The binder covers a mixed surface on ethylmalonyl-CoA decarboxylase from Bacillaceae: a helix near the C-terminus, where charged side chains lie among aliphatic ones, and a neighbouring stretch from much earlier in the chain. The binder is a nanobody of 123 residues. All structures and binding outcomes described here come from computational prediction, and none has been measured.

The target sequence is: MVALEYQKADQGYGIILINRPEKRNAISEEMIAMFRRCLKQARKDNIKFLVITSAGEKMFCSGGDLTYLHANLGESEALERLNPMKDVLYEIASFPVPVIGVLNGDALGGGCELATACDIRIAKESAKFGFVQSNLGILPGWGGGVLLYEKVHPTFALQWLMEGKVYDTHLLKDKGWINRIVAEHELEDYDKLLQSYISKNSRQMLLLKKQYIKNRKRNTLYGDMSAEVEQTASIWGSEEHKLAVGKFLARK

The starting nanobody sequence is: QVQLQESGGGLVQAGSSLRLACAATGSTSNIVVMGWYRQAPGKQRGMVAIITDGGSALYADSVKGRFTISRDNAKNTVYLQMNSLKPEDTATYYCHAVDRSGLYTYSGEGSYWGQGTQVTVSS

This is the structural model for those sequences.
């Protein structure tokens, strides 16, 4: 089975499928290169919009598969290993047509950053989401904190990043992070689920996304995402990071 | 996988000292935090002291100045020197360790517990 797949649906939209349900759909180092190839192909396919979703019922994405990131990485090496996925998230946020996250299950840490990089989030009702990084003594590692400020009221973004809590879909819809809550059976038919977008033509979807990007709160998104990753890299594997994780995991 | 074995508990009088040890076996080169938690009957498990592989330590306020945590990275063993013991230090003391994978997951992977050793301090 391929860990990341792309296809163009007959109705004219692209689908990127994260397919590591046995690993809670964590993003491995090799999957980052696969993401970039999928996005490149999606740009070529003249699609109306792009869907990002995952296989399985439990998880959309649990974050990075970070067995690759050693505890004793220096700041420079941590930055090298975090930046590639930050670039993927920026590419999603800047994609020329709308990107819809279909959140089939939970997202935590980097998985929540990936979901936030999508323009619109449609979530299964039972799913839960968390920017949990503060519990581990770190910042978002892929630029997702900066992205969160773009997508919700800034006071809620600050609250979520500080608390590190896992929230349900109803709260997150009320806060504007989730656009639509759906029942599990509605995820079985994407053509029906996405009919309002399918019925539009490629040119108008492209122009709508262009207007959306132009109305972004900031014009320094890439630089600000890069700065957040630099800040996280500076504390990665620090004594404070290790102590925070020790206490957090002891609570079970 | 990591397996933890505590030793050094016992029954002592108030004012006495004990030294606990916890030896880790298995994939020991990846252990980044070790330490001690304690649980008295009817109470929640609480931190006593933890130490990183870099030597940074954190203590509960109730034990500062009386307890000292230390670590031998070559042996993957953590020690707790407990001086000036009080009856309220009576508890089961558990060794806890976190390996590298525990730094990066919310799910509890990379976290390991010992079986516990009893410390009883009589007045």
């Amino acid at each position: 089975m391929v860990a990341l797949e792309y296809q163009k649906a007959d109705q004219g939209y692209g689908i990127i499928l994260i397919n590591r349900p046995e690993k809670r759909n964590a993003i491995s180092e090799e999957m980052i290169a696969m993401f970039r190839r999928c996005l490149k192909q999606a740009r070529k396919d003249n699609i109306k919009f792009l869907v990002i979703t995952s296989a399985g019922e439990k998880m959309f994405c649990s974050g990075g598969d970070l067995t690759y990131l050693h505890a004793n990485l220096g700041e420079s090496e941590a930055l090298e290993r975090l930046n590639p996925m930050k670039d993927v998230l920026y590419e999603i946020a800047s994609f020329p047509v709308p990107v819809i996250g279909v959140l089939n299950g939970d997202a935590l840490g980097g998985g929540c950053e990936l979901a936030t990089a999508c323009d619109i989030r449609i979530a299964k009702e039972s799913a839960k989401f968390g920017f949990v990084q503060s519990n581990l003594g770190i910042l978002p590692g892929w630029g997702g904190g900066v992205l969160l400020y773009e997508k919700v009221h800034p006071t809620f973004a600050l609250q979520w990043l500080m608390e590190g809590k896992v929230y349900d879909t109803h709260l997150l819809k009320d806060k504007g992070w989730i656009n639509r809550i759906v029942a599990e059976h509605e995820l079985e038919d994407y053509d029906k689920l996405l009919q309002s977008y399918i019925s539009k033509n490629s040119r108008q979807m492209l122009l709508l996304k262009k207007q959306y990007i132009k109305n972004r709160k900031r014009n320094t998104l890439y630089g600000d995402m890069s700065a957040e990753v630099e800040q996280t890299a500076s504390i990665w594997g620090s004594e404070e990071h290790k102590l925070a994780v020790g206490k957090f995991l002891a609570r079970k | 996988q990591v397996q933890l074995q505590e030793s050094g508990g016992g029954l002592v009088q108030a004012g006495s000292s004990l030294r606990l040890a916890c030896a880790a076996t298995g994939s020991t080169s990846n252990i980044v935090v070790m330490g001690w938690y304690r649980q008295a009957p009817g109470k929640q498990r609480g931190m006593v002291a933890i130490i990183t592989d870099g030597g940074s330590a954190l203590y509960a306020d109730s034990v500062k100045g009386r307890f000292t945590i230390s670590r031998d990275n070559a042996k993957n063993t953590v020690y707790l020197q407990m001086n000036s013991l009080k009856p309220e230090d009576t508890a089961t003391y558990y060794c806890h360790a976190v390996d590298r994978s525990g730094l990066y997951t919310y799910s509890g992977e990379g976290s390991y517990w010992g079986q516990g050793t009893q410390v009883t301090v009589s007045s």

Residues are numbered sequentially along each chain, without an antibody numbering scheme. In the starting model, the binder's CDR2 meets target Glu239, Lys242 and Leu243, while framework residues lie against target Gly246, Lys247 and Ala250. CDR3 rests on target Leu249 and reaches across to Leu66 and Trp236. Each variant is built on the best design so far and compared with it.

Binding with D53R is predicted to worsen. In CDR2, Asp53 forms a salt bridge with target Lys242, although it also lies near the like charge of target Glu239. Arginine reverses both relationships, and the model finds no reliable placement for the variant. There are thus no new contacts to interpret, but the pairing with the lysine plausibly matters more than the repulsion from the glutamate.

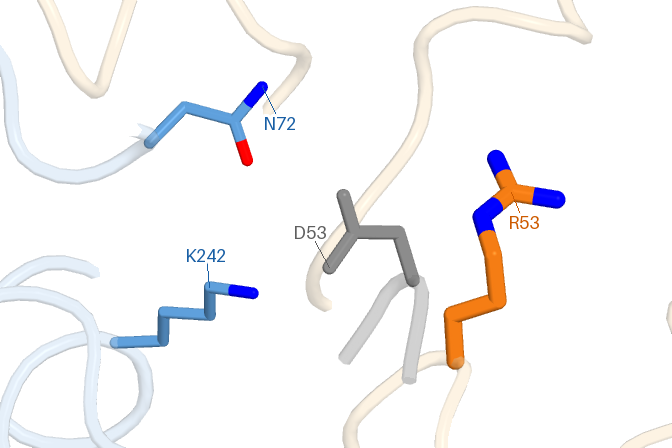
The D53R site with target Asn72 and Lys242, showing the old side chain in gray, the new one in orange and target residues in blue. Only one of the repeated predictions is pictured each time, with dashes for its possible hydrogen bonds; some don't hold up in repeat predictions, and the text doesn't count them.

The G54Q+G55E variant is predicted to bind worse and is dropped. Both CDR2 glycines only graze target Glu239. Gln54 now packs against it, Glu55 finds no stable partner, and the nanobody shifts, rearranging CDR3 contacts and separating binder Thr52 from target Lys242. The loop may need the flexibility of glycine, or a further acid may be unwelcome near Glu239; the pair does not distinguish these causes.

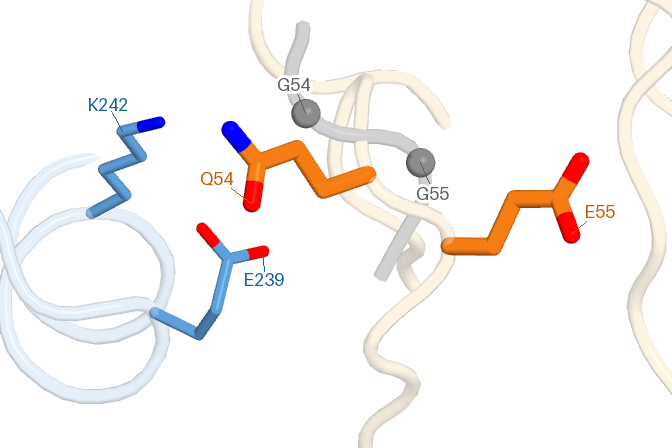
The G54Q+G55E sites with target Glu239 and Lys242.

The verdict on T105S is improved predicted binding, and the mutation is carried forward. Thr105 in CDR3 has only a glancing contact with target Leu249, and serine is similarly peripheral, brushing target Leu136, Phe248 and Leu249. These contacts do not explain the gain. One possibility is that removing the β-branch lets the loop settle more easily.

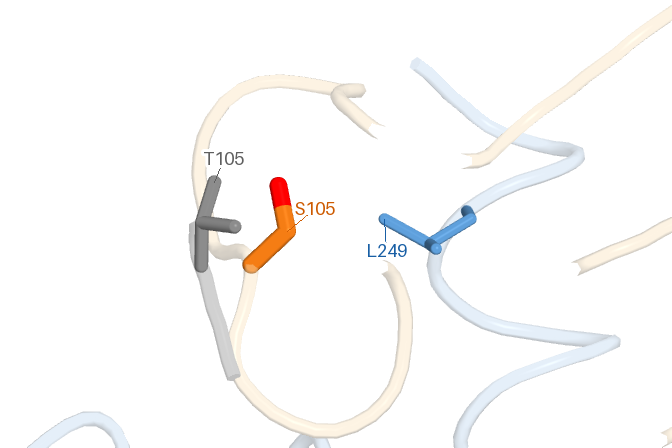
The T105S site with target Leu249.

G108E gives what is predicted to be a far poorer binder than the best design so far. Gly108 in CDR3 scarcely reaches target Leu249, whereas the glutamate packs against target Lys252 without forming a salt bridge. An added contact does not account for so large a loss, which may instead reflect a backbone conformation that only glycine adopts comfortably.

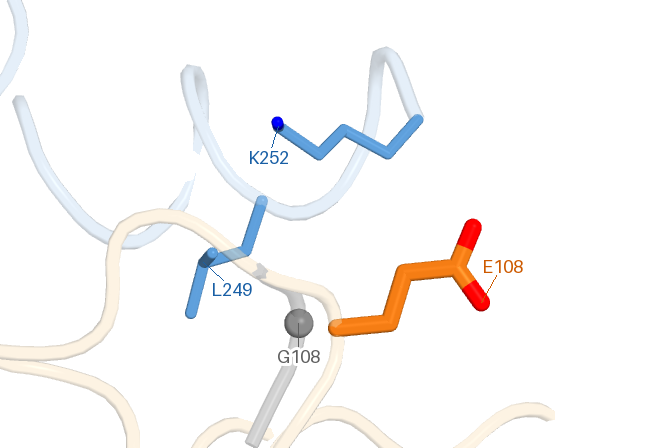
The G108E site with target Leu249 and Lys252.

The predicted change in binding for L103A is negligible, so leucine stays. Leu103 in CDR3 packs against target His241, Lys242 and Val245, and its backbone hydrogen-bonds to His241. Alanine keeps that bond but gives up the packing and touches target Ala71 instead. Binder Arg100 gains a backbone hydrogen bond with the same alanine, and binder Tyr104 reaches target Ile138, which may offset the loss.

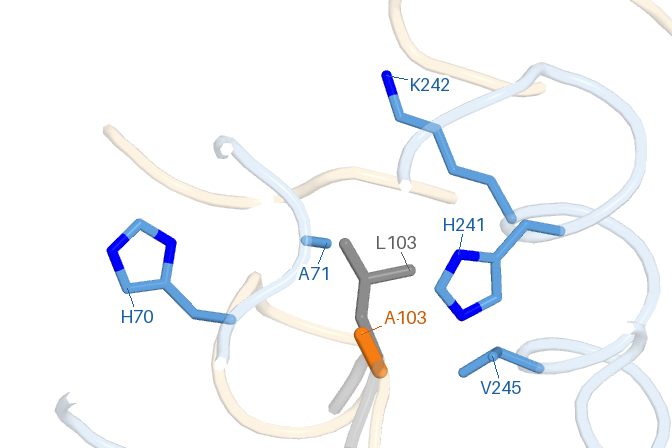
The L103A site with target His70, Ala71, His241, Lys242 and Val245.

S56D+Y104L makes the nanobody bind far worse in the prediction. Ser56 in CDR2 hydrogen-bonds to target Glu239 through both side chain and backbone; aspartate loses these bonds and sets one negative charge beside another. In CDR3, Leu104 keeps the tyrosine's packing on target Leu66, Leu69 and Trp236, but loses its hydrogen bonds to Trp236 and to the backbone of Leu69 and His70. Either change could contribute, although replacing a donor with an acid next to glutamate is an evident chemical liability.

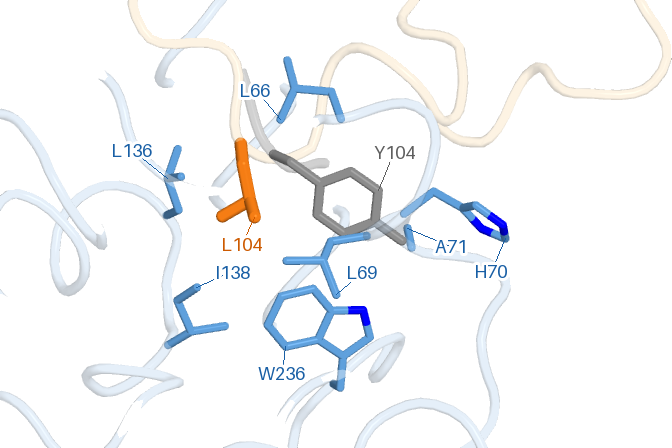
The Y104L site with nearby target residues, including Leu66, Leu69, His70 and Trp236.

Binding with S105V+Y106D is expected to worsen sharply. Val105 turns the light contacts of serine into packing against target Leu136, Val245, Phe248 and Leu249. Its CDR3 neighbour Tyr106 packs on target Gly109, Val132 and Leu136 and makes a backbone hydrogen bond to target Lys252, all of which aspartate exchanges for a backbone bond to target Arg24. A charge may be poorly tolerated beside this nonpolar surface, but valine also restores a β-branch at binder position 105, so the loss cannot be assigned to one mutation.

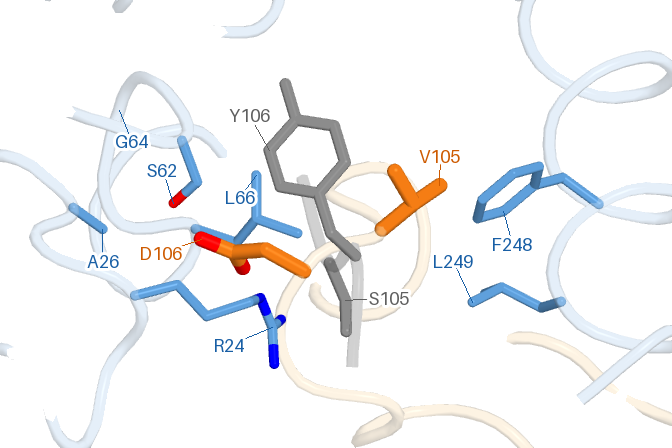
The S105V+Y106D sites, with the old binder laid onto the new pose, among target residues including Arg24, Leu66, Phe248 and Leu249.

The Y104T variant brings neither gain nor loss in predicted binding, and tyrosine is retained. Threonine still packs against target Leu66 and Trp236, but lacks the tyrosine's hydrogen bonds and its contacts with target Leu69 and His70. Those interactions therefore appear dispensable in this design. By inference, suspicion for the loss with S56D+Y104L falls more heavily on the aspartate, although leucine has not been tested alone.

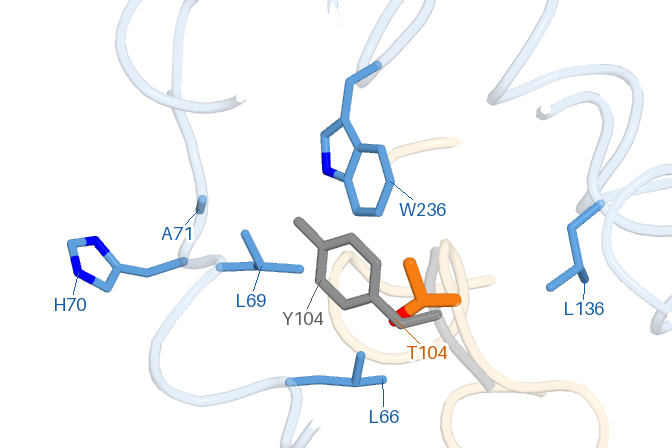
The Y104T site with nearby target residues, including Leu66, Leu69, His70 and Trp236.

The verdict on G54S+S105K is reduced predicted binding. Ser54 makes a hydrogen bond to target Glu239, which glycine hardly touches, but binder Ser56 loses its backbone bond to the same residue. Lys105 merely brushes target Leu249, giving up the light contacts of serine with target Leu136 and Phe248. The CDR2 change seems to trade one bond for another, while the lysine brings a charge with no partner.

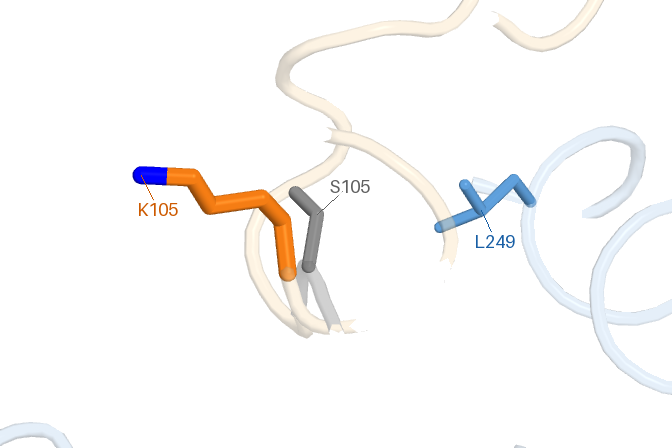
The S105K site with target Leu249.

V32F+L103M yields a binder expected to be on par with the best design so far, and neither mutation is adopted. In CDR1, Phe32 extends the valine's contact with target Lys242 to Ala71 and Val245. Met103 keeps packing on target His241 and gains His70 and Ala71, but leaves Lys242 and Val245 and loses the backbone hydrogen bond. The phenylalanine covers surface that the leucine vacates, so the changes may compensate for each other.

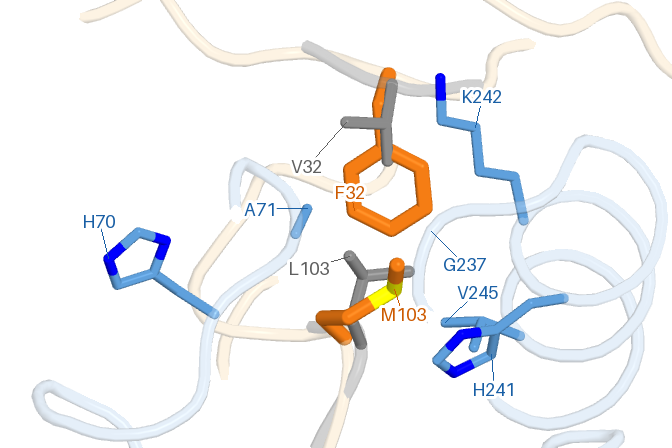
The V32F+L103M sites with nearby target residues, including Ala71, His241, Lys242 and Val245.

The predicted change in binding for G54V+S107T is a decrease. Val54 packs against target Glu239, and once more the backbone hydrogen bond from binder Ser56 to that glutamate disappears. In CDR3, Thr107 exchanges a faint contact with target Lys252 for equally faint ones with target Arg24 and Leu108. Every variant replacing Gly54 has fared worse, which suggests that CDR2 prefers glycine here, though each also carries a second mutation.

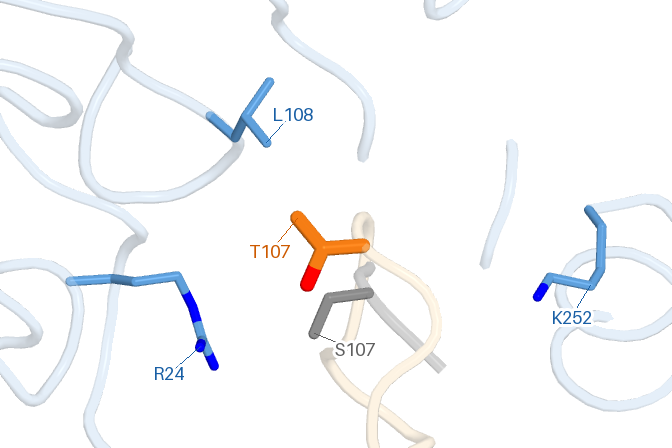
The S107T site with target Arg24, Leu108 and Lys252.

L103F+S105T makes the nanobody bind worse in the model. Phe103 keeps the leucine's packing on target His241, Lys242 and Val245 and adds Ala71, but loses the backbone hydrogen bond to His241. Thr105 grazes the same target residues as serine. Because this mutation undoes the favourable T105S, it may account for the decline without any penalty from the phenylalanine.

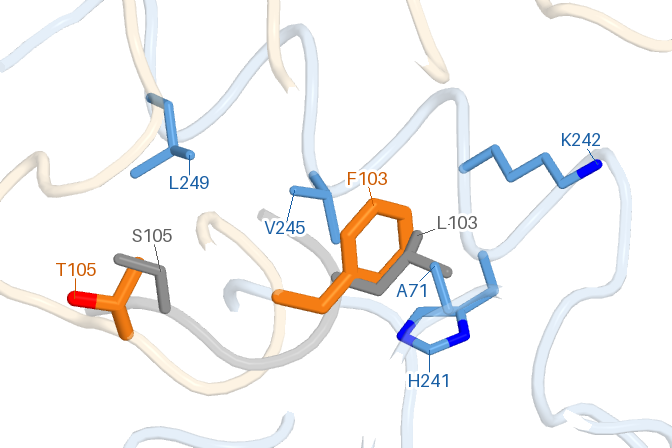
The L103F+S105T sites with target Ala71, His241, Lys242, Val245 and Leu249.

Binding with Y106L+E109D is predicted to improve, and both mutations are carried forward. Leu106 leaves the tyrosine's partners, including target Val132 and Leu136, and packs against target Val245, Phe248 and Leu249, a nonpolar patch well suited to an aliphatic side chain. Further along CDR3, Glu109 only skims target Leu249, whereas Asp109 forms a salt bridge with target Lys23, despite lying near target Asp65. Elsewhere in the loop, Arg100 moves from target His70 to Leu73 and gains a salt bridge with Glu77, and the Leu103 backbone bonds to target Trp236. The gain probably reflects this rearrangement as a whole, and neither mutation can be credited alone.

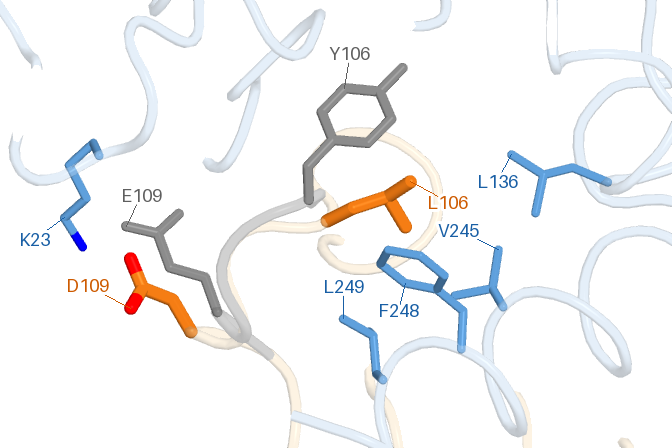
The Y106L+E109D sites, with the old binder laid onto the new pose, beside target Lys23, Leu136, Val245, Phe248 and Leu249.

The Y104W variant is predicted to bind worse and is set aside. In the rearranged loop, Tyr104 packs against target Leu66, Glu77, Ala78, Arg81 and Trp236 and hydrogen-bonds to the backbone of Leu66 and Ala78. Tryptophan loses both bonds and turns from Glu77 and Arg81 towards target His70 and Leu73. The salt bridge of binder Arg100 and the bond from binder Leu103 to Trp236 also vanish. Since the smaller threonine was tolerated earlier, the likelier problem is that the bulky indole displaces its neighbours.

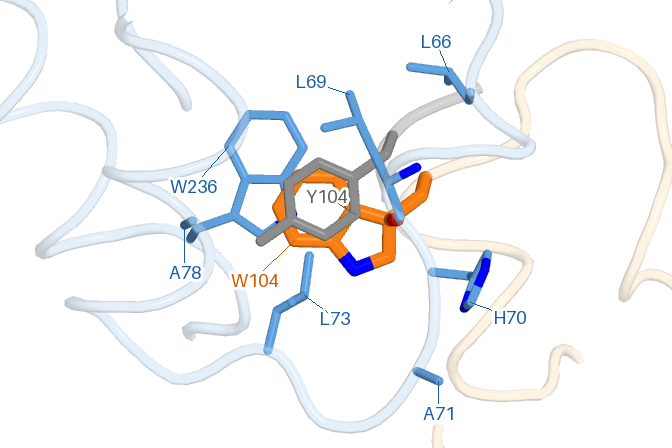
The Y104W site with nearby target residues, including Leu66, His70, Leu73, Ala78 and Trp236.

The verdict on S101H+G102L is a reduction in predicted binding. In CDR3, His101 packs on target Leu69 where serine packs on Thr67, and Leu102 presses against target Leu249, which glycine only skirts. Meanwhile binder Leu106 loses Leu249, and binder Tyr37 and Tyr104 lose their hydrogen bonds to the backbone of target Gly246 and Ala78, respectively. The larger side chains appear to win local contact at the expense of established interactions.

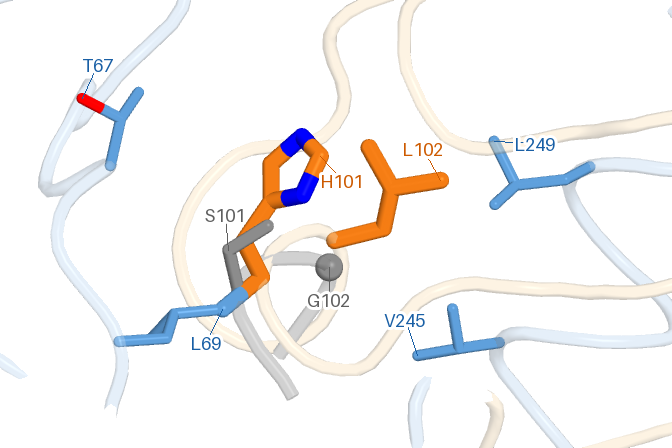
The S101H+G102L sites with target Thr67, Leu69, Val245 and Leu249.

The best design overall carries T105S+Y106L+E109D, all in CDR3. It is predicted to bind far better than the starting nanobody, although confidence in its modelled interface is only moderate.

Its sequence is: QVQLQESGGGLVQAGSSLRLACAATGSTSNIVVMGWYRQAPGKQRGMVAIITDGGSALYADSVKGRFTISRDNAKNTVYLQMNSLKPEDTATYYCHAVDRSGLYSLSGDGSYWGQGTQVTVSS

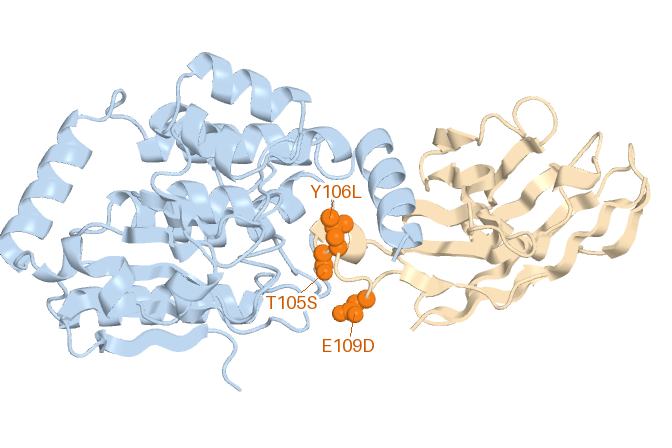
The final complex, with the target in pale blue, the binder in pale orange and the side chains that differ from the start as orange spheres.

The predictions favour a binder that grips the C-terminal helix with both polar and nonpolar groups. In CDR2, Thr52 and Ser56 supply neutral hydrogen-bond donors for target Glu239, and Asp53 supplies an acid for target Lys242. Binder Tyr37, Met47, Ile50, His96, Val98 and Trp113 cover the helix from target Leu243 to Ala250, though none was varied. In CDR3, the favoured combination is a small serine at 105, which in the final model hydrogen-bonds to target Asp65, an aliphatic residue at 106 against target Val245, Phe248 and Leu249, and a short acid at 109 for target Lys23. Binder Arg100 pairs with target Glu77, and Tyr104 fits between target Leu66, Ala78 and Trp236, while position 103 appears comparatively permissive.

The predictions argue against arginine at binder position 53, tryptophan at 104, a return to threonine at 105 and, most strongly, glutamate in place of Gly108. On the less direct evidence of paired mutations, they also disfavour acids at 56 and 106 and replacement of the glycines at 54, 55 and 102. On this surface, extra contact from a larger side chain tends not to help, and often comes at the cost of hydrogen bonds already in place.